The site on ribosome-binding factor A from Cystobacterineae posed a problem of mixed chemistry. Aromatic and aliphatic side chains, which tend to seek cover from water, lay among charged groups and exposed stretches of backbone, which usually give up water only for a suitable partner. A helical minibinder of 94 residues had to accommodate both kinds of surface.

Target sequence: MTTHSRPERVGQEIQAAIGALLTRGELRDPRIGFITITGVKVSPDLRVAKVFYSMMGTDEEKKATQAGLDAAKPFVRRAVTSAVKLRVSPEVFFAFDASVGEGDKIDRLLREVRSKEGW

Starting binder sequence: SEDEARRLRRAARRALRRALRLARREGLSILETAFLYARLLAMADGSREARRFGYRIIRAINQGMTREEVREELRDDDPEVARLAMEVFEAIRQ

Folding the sequences together gives this model.
């Protein structure tokens, strides 16, 4: 049986808040591809939130996504602080997590569709 | 607008048919199929609503949501959009 510490509970709330940002389309930077949030680790003093994300895509798409997320840090920090009702805004960092697998197959299929089917 | 909603629904169904065909051909996992679907939908309809729809499907699949959980999450959505999202979710999970 697992008990949840305050950093763990806050991490879960942050993950939900960022998921909502994604589903509402509020991360508008075109460099950000389709991602999923795989976890959030919050420091014991609640000053740092490390947000793990994953995606399927080429190395170029992954680099672009990281850059877009880095640029979005101030926005995400404000949205998370407001949504979770935190007195102290945590610093937000994004780290890639390879857990959803490589997207080479998906990328090849998309190129096929664009070239052969006129999408 | 109603025209935009109809475009989204047509794009969502077209993307689903193509994603399922490719998934079957290539032996894709359900998560791979969800990502492929969202990308195809975004190609077919570049709107923010299409992107949001794709994210919803990826999240539901990735989190392992039950049919009942997805239905509850869609409770306040436009009924036609909710029905379509449920249809897409169920089809990809099969």
């Amino acid at each position: 049986m697992t008990t949840h510490s305050r950093p763990e509970r806050v991490g879960q709330e942050i993950q939900a808040a960022i998921g909502a940002l994604l589903t509402r389309g509020e991360l508008r930077d075109p460099r950000i591809g389709f991602i999923t949030i795989t976890g959030v680790k919050v420091s014991p003093d609640l000053r740092v939130a490390k947000v793990f994300y994953s995606m399927m895509g080429t190395d170029e798409e992954k680099k672009a996504t990281q850059a877009g997320l880095d640029a979005a840090k101030p926005f995400v920090r404000r949205a998370v602080t407001s949504a979770v009702k935190l007195r102290v805004s945590p610093e937000v960092f994004f780290a890639f997590d390879a857990s959803v697998g490589e997207g080479d197959k998906i990328d090849r299929l998309l190129r096929e569709v664009r070239s052969k089917e006129g999408w | 607008s109603e025209d935009e909603a109809r475009r989204l629904r047509r794009a969502a169904r077209r993307a689903l048919r193509r994603a399922l065909r490719l998934a079957r051909r290539e032996g894709l996992s359900i998560l791979e199929t969800a990502f492929l679907y969202a990308r195809l939908l975004a190609m077919a309809d570049g709107s923010r609503e299409a992107r949001r729809f794709g994210y919803r499907i990826i999240r539901a699949i990735n989190q392992g949501m039950t049919r009942e959980e997805v239905r509850e999450e869609l409770r306040d959505d436009d009924p036609e959009v909710a029905r379509l999202a449920m249809e897409v979710f169920e089809a990809i999970r099969q």

The binder's first helix lay against the target's C-terminal helix and Trp119, its second reached from there to the target's Met56 and Phe34, and its third followed the target from Leu22 to Thr36. Every structure here, and every gain, loss or lack of change, was estimated by computation rather than measured. At each step, replacements were made in the best design so far.

## Step 1: Positions 18 and 44

With p.Arg18Thr and p.Ala44Leu, the modelled interaction got stronger, and both were kept. In the binder's first helix, Thr18 gave up the arginine's salt bridge to target Glu117 but still touched target Trp119. In the second helix, Leu44 met the same tryptophan as alanine had. A larger hydrocarbon side chain may have covered the indole better, although neither replacement was tested alone.

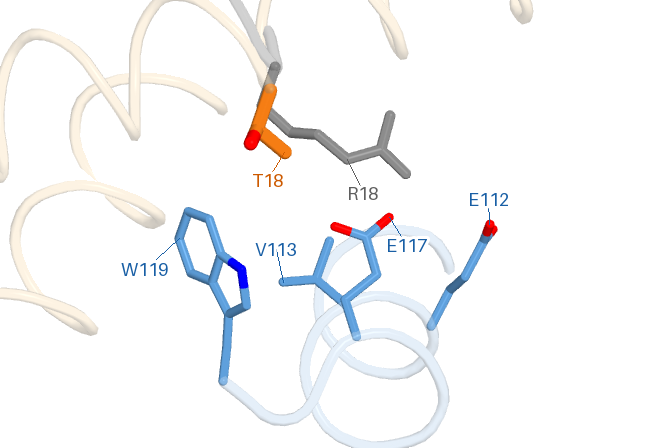
The site of p.Arg18Thr near target Glu117 and Trp119, with the old side chain gray, the new one orange and target residues blue. The close-ups each come from a single predicted structure, whose polar contacts are dashed; the text counts only contacts that most of the models share.

## Step 2: Positions 55 and 62

The third-helix pair p.Tyr55Arg and p.Asn62Gln was expected to hurt and was dropped. Binder Tyr55 had rested on target Leu22 and Phe34 and hydrogen-bonded to the backbone of Gly33; arginine retained only Phe34. Binder Gln62 preserved the hydrogen bond to target Thr36. Binder Arg48 and Arg51 also lost backbone bonds, suggesting a disturbance along the helix.

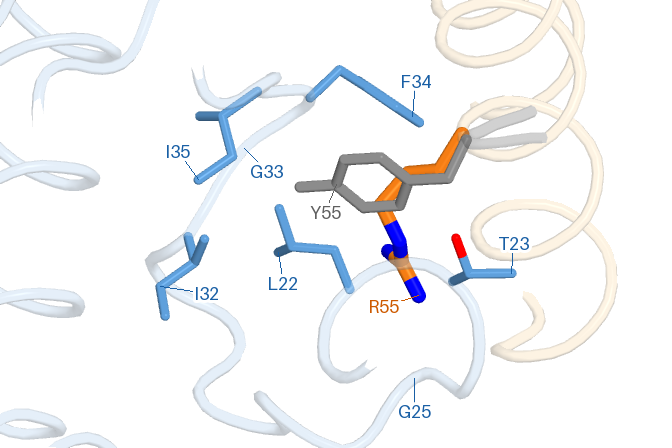
The replacement p.Tyr55Arg beside target Leu22, Gly33 and Phe34.

## Step 3: Positions 26 and 48

After p.Glu26Leu and p.Arg48Trp, the modelled interaction became much weaker, and neither was retained. Binder Leu26 still touched target Leu109 but could not continue the salt bridge to Arg108. Binder Trp48 stayed against target Arg28, removing a clash of like charges, yet lacked the arginine's hydrogen bonds to the backbone of Arg24 and Gly25. Losing polar partners in two places probably outweighed that relief.

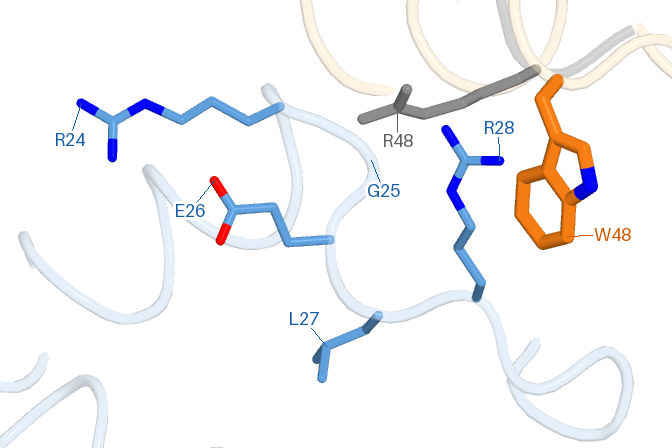
The replacement p.Arg48Trp with target Arg24, Gly25 and Arg28.

## Step 4: Position 55

On its own, p.Tyr55Gln was expected to help, and it joined the best design so far. Glutamine stayed against target Phe34, left Leu22, and hydrogen-bonded to the backbone of Ile35 instead of Gly33. Its slim, neutral amide may have suited this backbone edge better than the rigid phenol. Binder Phe35 also gained contact with target Met55, and binder Arg59 with target Gly19.

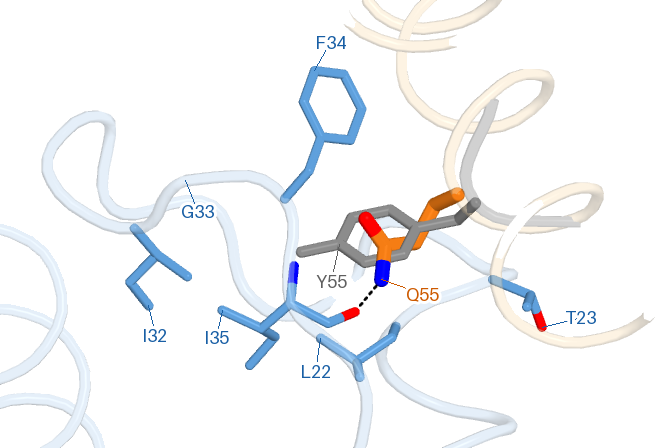
The replacement p.Tyr55Gln among target Leu22, Gly33, Phe34 and Ile35.

## Step 5: Positions 38 and 51

Combining p.Ala38Met with p.Arg51Asn greatly weakened the modelled interaction, so both were discarded. Binder Ala38 had sat against target Phe34, whereas methionine found no stable partner. Binder Asn51 still touched that ring but lost the arginine's bonds to the backbone of target Ile32 and Gly33. Binder Phe35 came off the ring too, as might happen if methionine crowded a close fit.

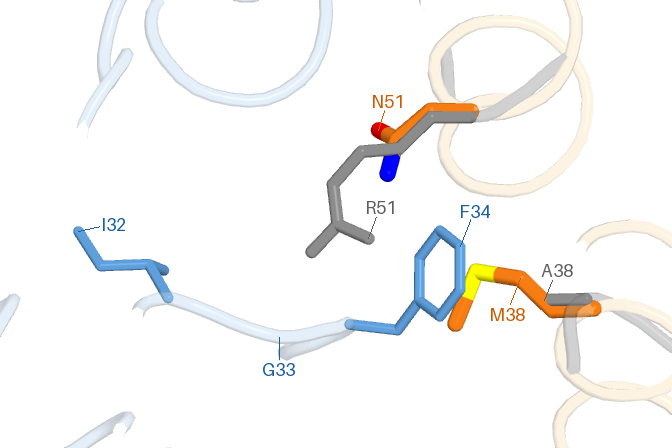
The replacements p.Arg51Asn and p.Ala38Met around target Ile32, Gly33 and Phe34.

## Step 6: Positions 59 and 78

A stronger modelled interaction followed p.Arg59His and p.Asp78Pro, and both were carried forward. In the third helix, His59 lay against target Gly19 and Thr23, just as arginine had. Position 78, in a binder loop, had no lasting contact with the target before or after. Proline can stiffen a loop, but the contacts did not explain this gain.

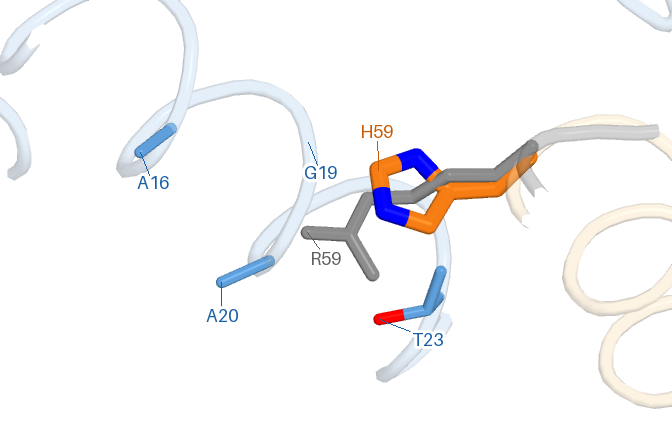
The replacement p.Arg59His facing target Gly19 and Thr23.

## Step 7: Positions 21 and 51

The replacements p.Arg21His and p.Arg51His left the modelled interaction about the same and were not adopted. Binder His21 lost the salt bridge to target Glu117. Binder His51 remained on target Phe34 without the backbone bonds to Ile32 and Gly33. These polar links therefore seemed dispensable, which argued against blaming step 5 on the lost bonds alone.

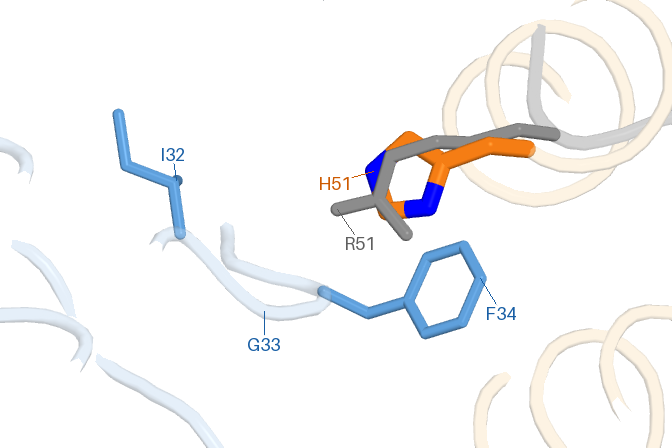
The replacement p.Arg51His next to target Ile32, Gly33 and Phe34.

## Step 8: Positions 44 and 52

Little change was expected from p.Leu44Ile with p.Arg52Lys, and the best design so far stood. Binder Ile44 covered target Trp119 as leucine had. Binder Lys52 touched target Arg24 and Gly25 but lacked the arginine's bonds to the backbone of Thr23 and Arg24. Binder Arg48 picked up a bond to that Arg24 backbone, perhaps in compensation.

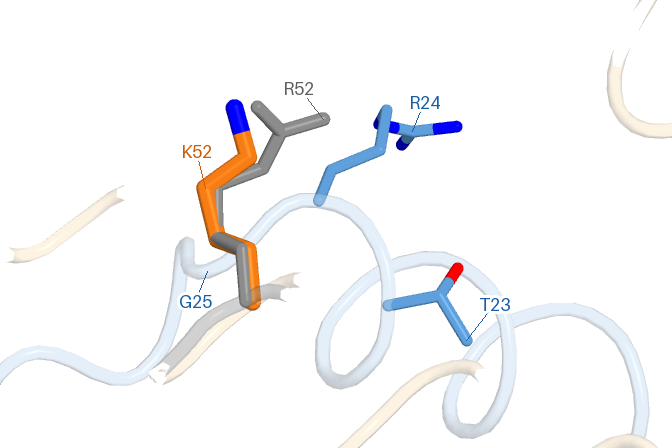
The replacement p.Arg52Lys alongside target Thr23, Arg24 and Gly25.

## Step 9: Positions 51 and 54

Together, p.Arg51Tyr and p.Gly54His were expected to hurt badly and were set aside. Binder Tyr51 kept contact with target Phe34 but lost the backbone bonds to Ile32 and Gly33. Binder Gly54 had only grazed Phe34, while histidine pressed against it. Since step 7 had tolerated losing those bonds, crowding by two new rings was a likelier explanation.

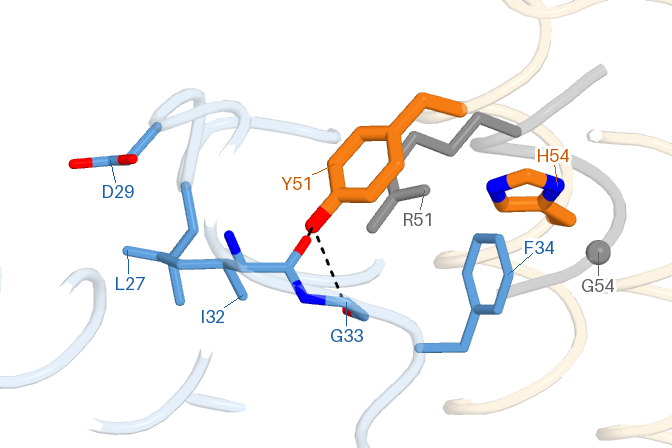
The replacements p.Arg51Tyr and p.Gly54His near target Ile32, Gly33 and Phe34.

## Step 10: Position 58

The single replacement p.Ile58Asn weakened the modelled interaction and was rejected. From the third helix, isoleucine had packed against target Phe34; asparagine merely brushed Phe34 and Ile35. Binder Phe35 also lost touch with target Ile35 and Thr36. A short polar amide was apparently a poor substitute for branched hydrocarbon beside the aromatic ring.

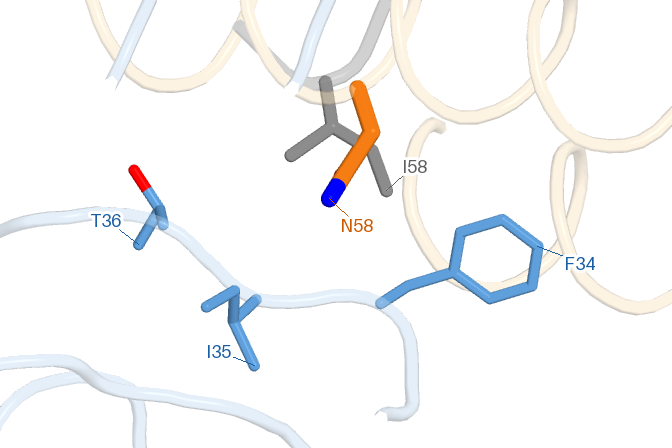
The replacement p.Ile58Asn by target Phe34, Ile35 and Thr36.

## Step 11: Positions 25 and 55

With p.Arg25Lys and p.Gln55Val, the modelled interaction was essentially unchanged, and neither was kept. Binder Arg25 had paired with target Glu112 while lying near the like-charged Arg108; lysine scarcely reached Glu112, shedding attraction and repulsion together. Binder Val55 matched the contacts glutamine now made with target Leu22 and Phe34, without its bond to Ile35. Modest size may thus have mattered more at position 55 than that bond.

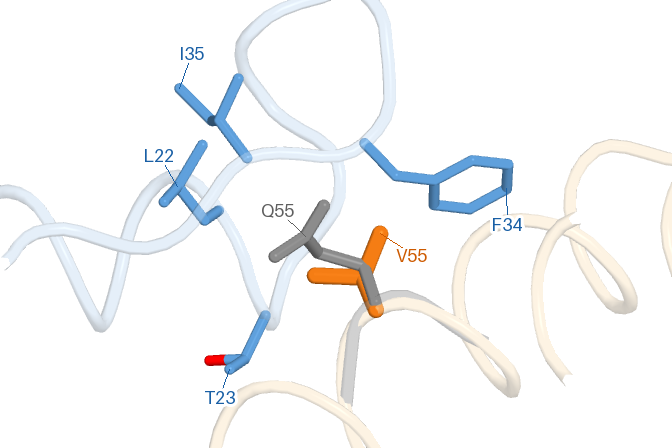
The replacement p.Gln55Val with target Leu22, Phe34 and Ile35.

## Step 12: Positions 21 and 32

The modelled interaction got weaker with p.Arg21Ile and p.Glu32Asp, which went no further. Binder Ile21 lost the salt bridge to target Glu117, but so had histidine in step 7, without evident cost. In the second helix, Asp32 still touched target Met56. The contacts left the decline unexplained, though both new residues are generally poorer helix formers than those they replaced.

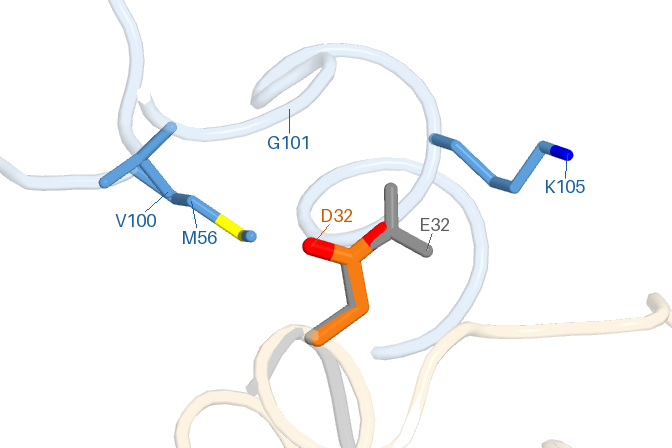
The replacement p.Glu32Asp near target Met56, Val100 and Lys105.

## Step 13: Position 62

Alone, p.Asn62Ala strengthened the modelled interaction and was carried forward. Binder Asn62 had hydrogen-bonded to target Thr36 and the backbone of Ile37. Alanine simply rested on Thr36, while binder Gln63 took over the bond to Ile37 and binder Phe35 gained contact with target Val100. A small, helix-favoring residue may have let the surfaces settle together while its neighbor supplied the polar link.

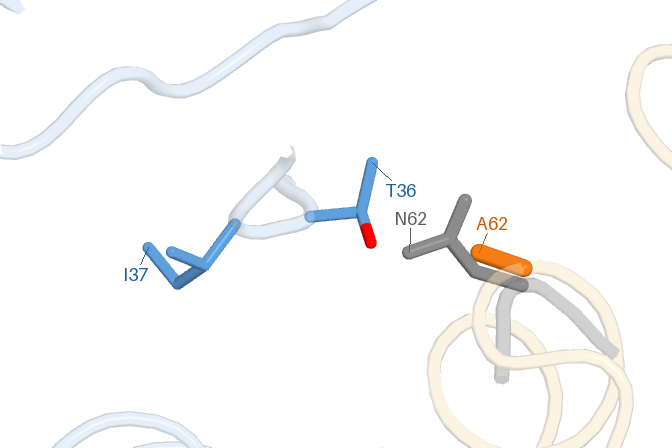
The replacement p.Asn62Ala opposite target Thr36 and Ile37.

## Step 14: Position 58

Introducing p.Ile58Trp was expected to hurt, so isoleucine stayed. Tryptophan extended beyond target Phe34 to Ile35 and Val100, and hydrogen-bonded to the backbone of Phe34 and Ile35. Meanwhile, binder Phe35 lost target Ile35, Met55 and Val100. The indole seemed to win its contacts at the phenylalanine's expense. Taken with step 10, this suggested a space suited to a medium-sized hydrophobic group.

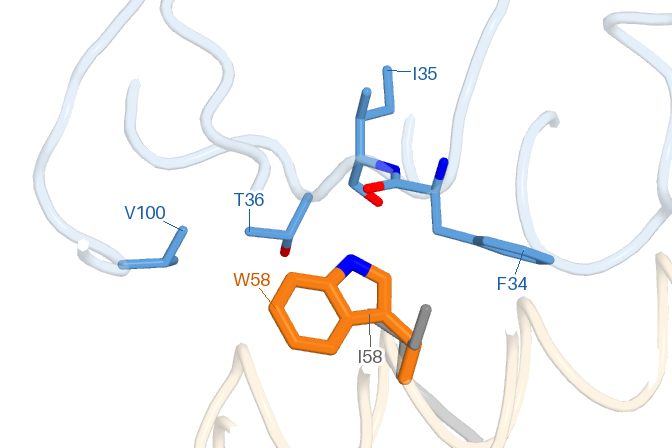
The replacement p.Ile58Trp among target Phe34, Ile35 and Val100.

## Step 15: Positions 43 and 55

A much weaker modelled interaction resulted from p.Met43Arg and p.Gln55Trp, and both were abandoned. Binder Met43 had lain against target Leu110, Arg114 and Trp119; arginine lost the tryptophan and brought positive charge close to Arg114. Binder Trp55 kept the backbone bond to target Ile35 but left Leu22, and binder Phe35 lost target Phe34 and Ile35. Repulsion, crowding or both could have been responsible.

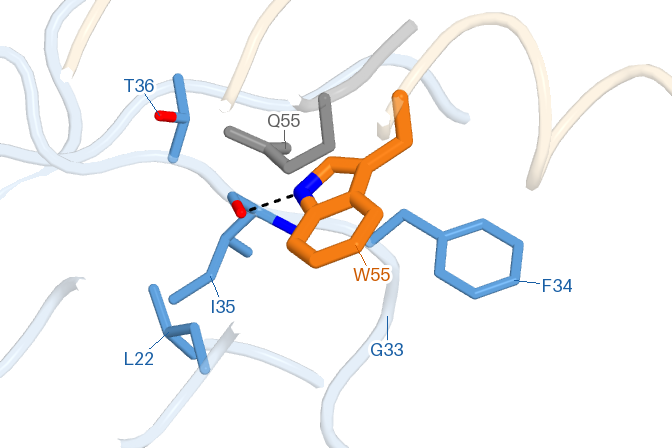
The replacement p.Gln55Trp beside target Leu22, Phe34 and Ile35.

## Step 16: Positions 32 and 39

The second-helix pair p.Glu32Pro and p.Arg39His was expected to hurt severely and was not kept. Position 32 shifted from target Met56 to Glu102. Binder His39 touched target Phe34 and Met56 but lost the arginine's contact with Leu110 and its salt bridge to Glu61. Histidine is shorter and usually uncharged, and proline can distort a helix, so either might have contributed.

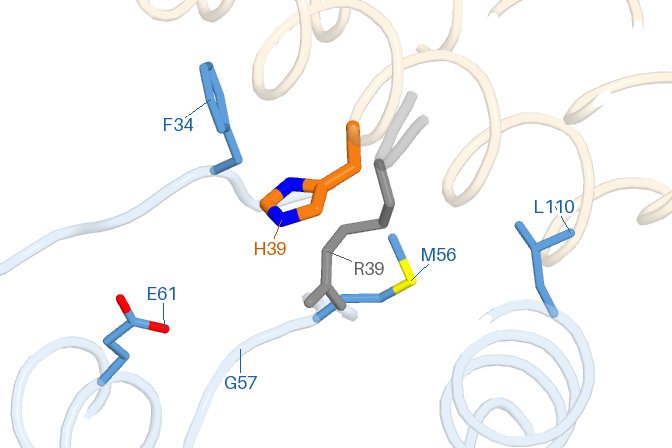
The replacement p.Arg39His with target Phe34, Met56, Glu61 and Leu110.

## Step 17: Positions 35 and 51

With p.Phe35His and p.Arg51Tyr, the modelled interaction weakened, and the pair was discarded. Binder Phe35 had reached target Phe34, Ile35, Met55, Met56 and Val100; the smaller, more polar histidine kept only Phe34 and Met56. Binder Tyr51 stayed on target Phe34 and bonded to the backbone of Gly33 instead of Ile32. Reduced hydrophobic packing was a plausible cause, although Tyr51 had also accompanied the decline in step 9.

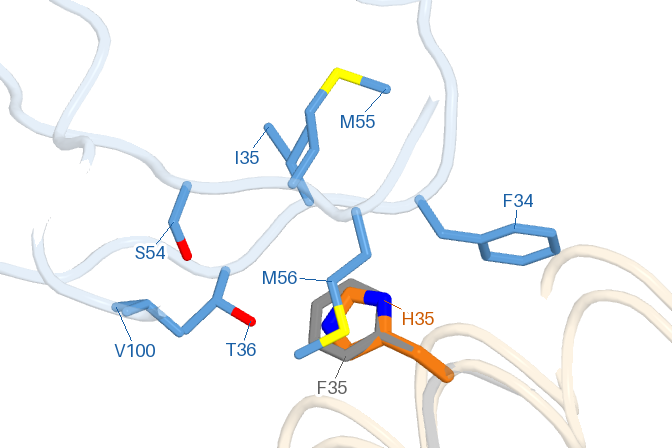
The replacement p.Phe35His amid target Phe34, Ile35, Met55, Met56 and Val100.

## The resulting design

The best design overall came from step 13 and carried p.Arg18Thr, p.Ala44Leu, p.Tyr55Gln, p.Arg59His, p.Asn62Ala and p.Asp78Pro. Its modelled interaction was much stronger than that of the starting design, and its interface was predicted with confidence.

Final binder sequence: SEDEARRLRRAARRALRTALRLARREGLSILETAFLYARLLAMLDGSREARRFGQRIIHAIAQGMTREEVREELRDDPPEVARLAMEVFEAIRQ

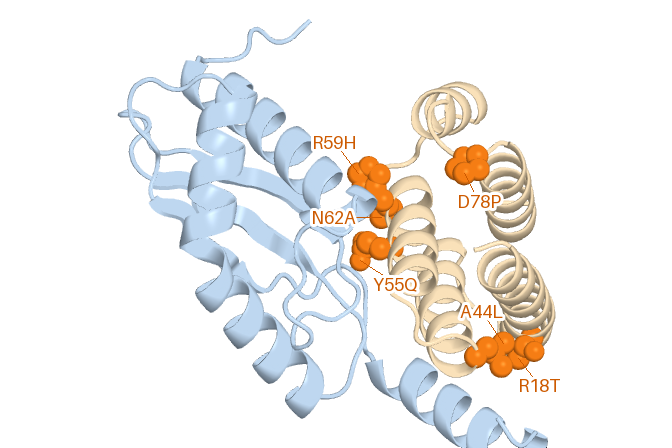
The whole final complex, with the target pale blue, the binder pale orange and side chains that differ from the start as orange spheres.

The predictions favored a close hydrophobic fit around target Phe34, built from binder Phe35, a medium-sized aliphatic residue at 58, and small residues at 38 and 54. They favored a neutral side chain of modest size at binder position 55, glutamine or perhaps valine, and alanine at 62 beside a hydrogen-bonding Gln63. On the other side, binder Leu36, Leu40, Met43 and a leucine or isoleucine at 44 covered the target's C-terminal helix and Trp119.

Among polar residues, the predictions supported keeping binder Arg39 opposite target Glu61, binder Glu26 opposite target Arg108, and binder Arg48, although these were only changed in pairs. Binder positions 21, 25, 51 and 52 each tolerated another basic or weakly basic residue. The features to avoid were extra bulk around target Phe34, polar substitutes at binder position 58 and probably 35, and, more tentatively, positive charge beside target Arg114 or proline in the second helix.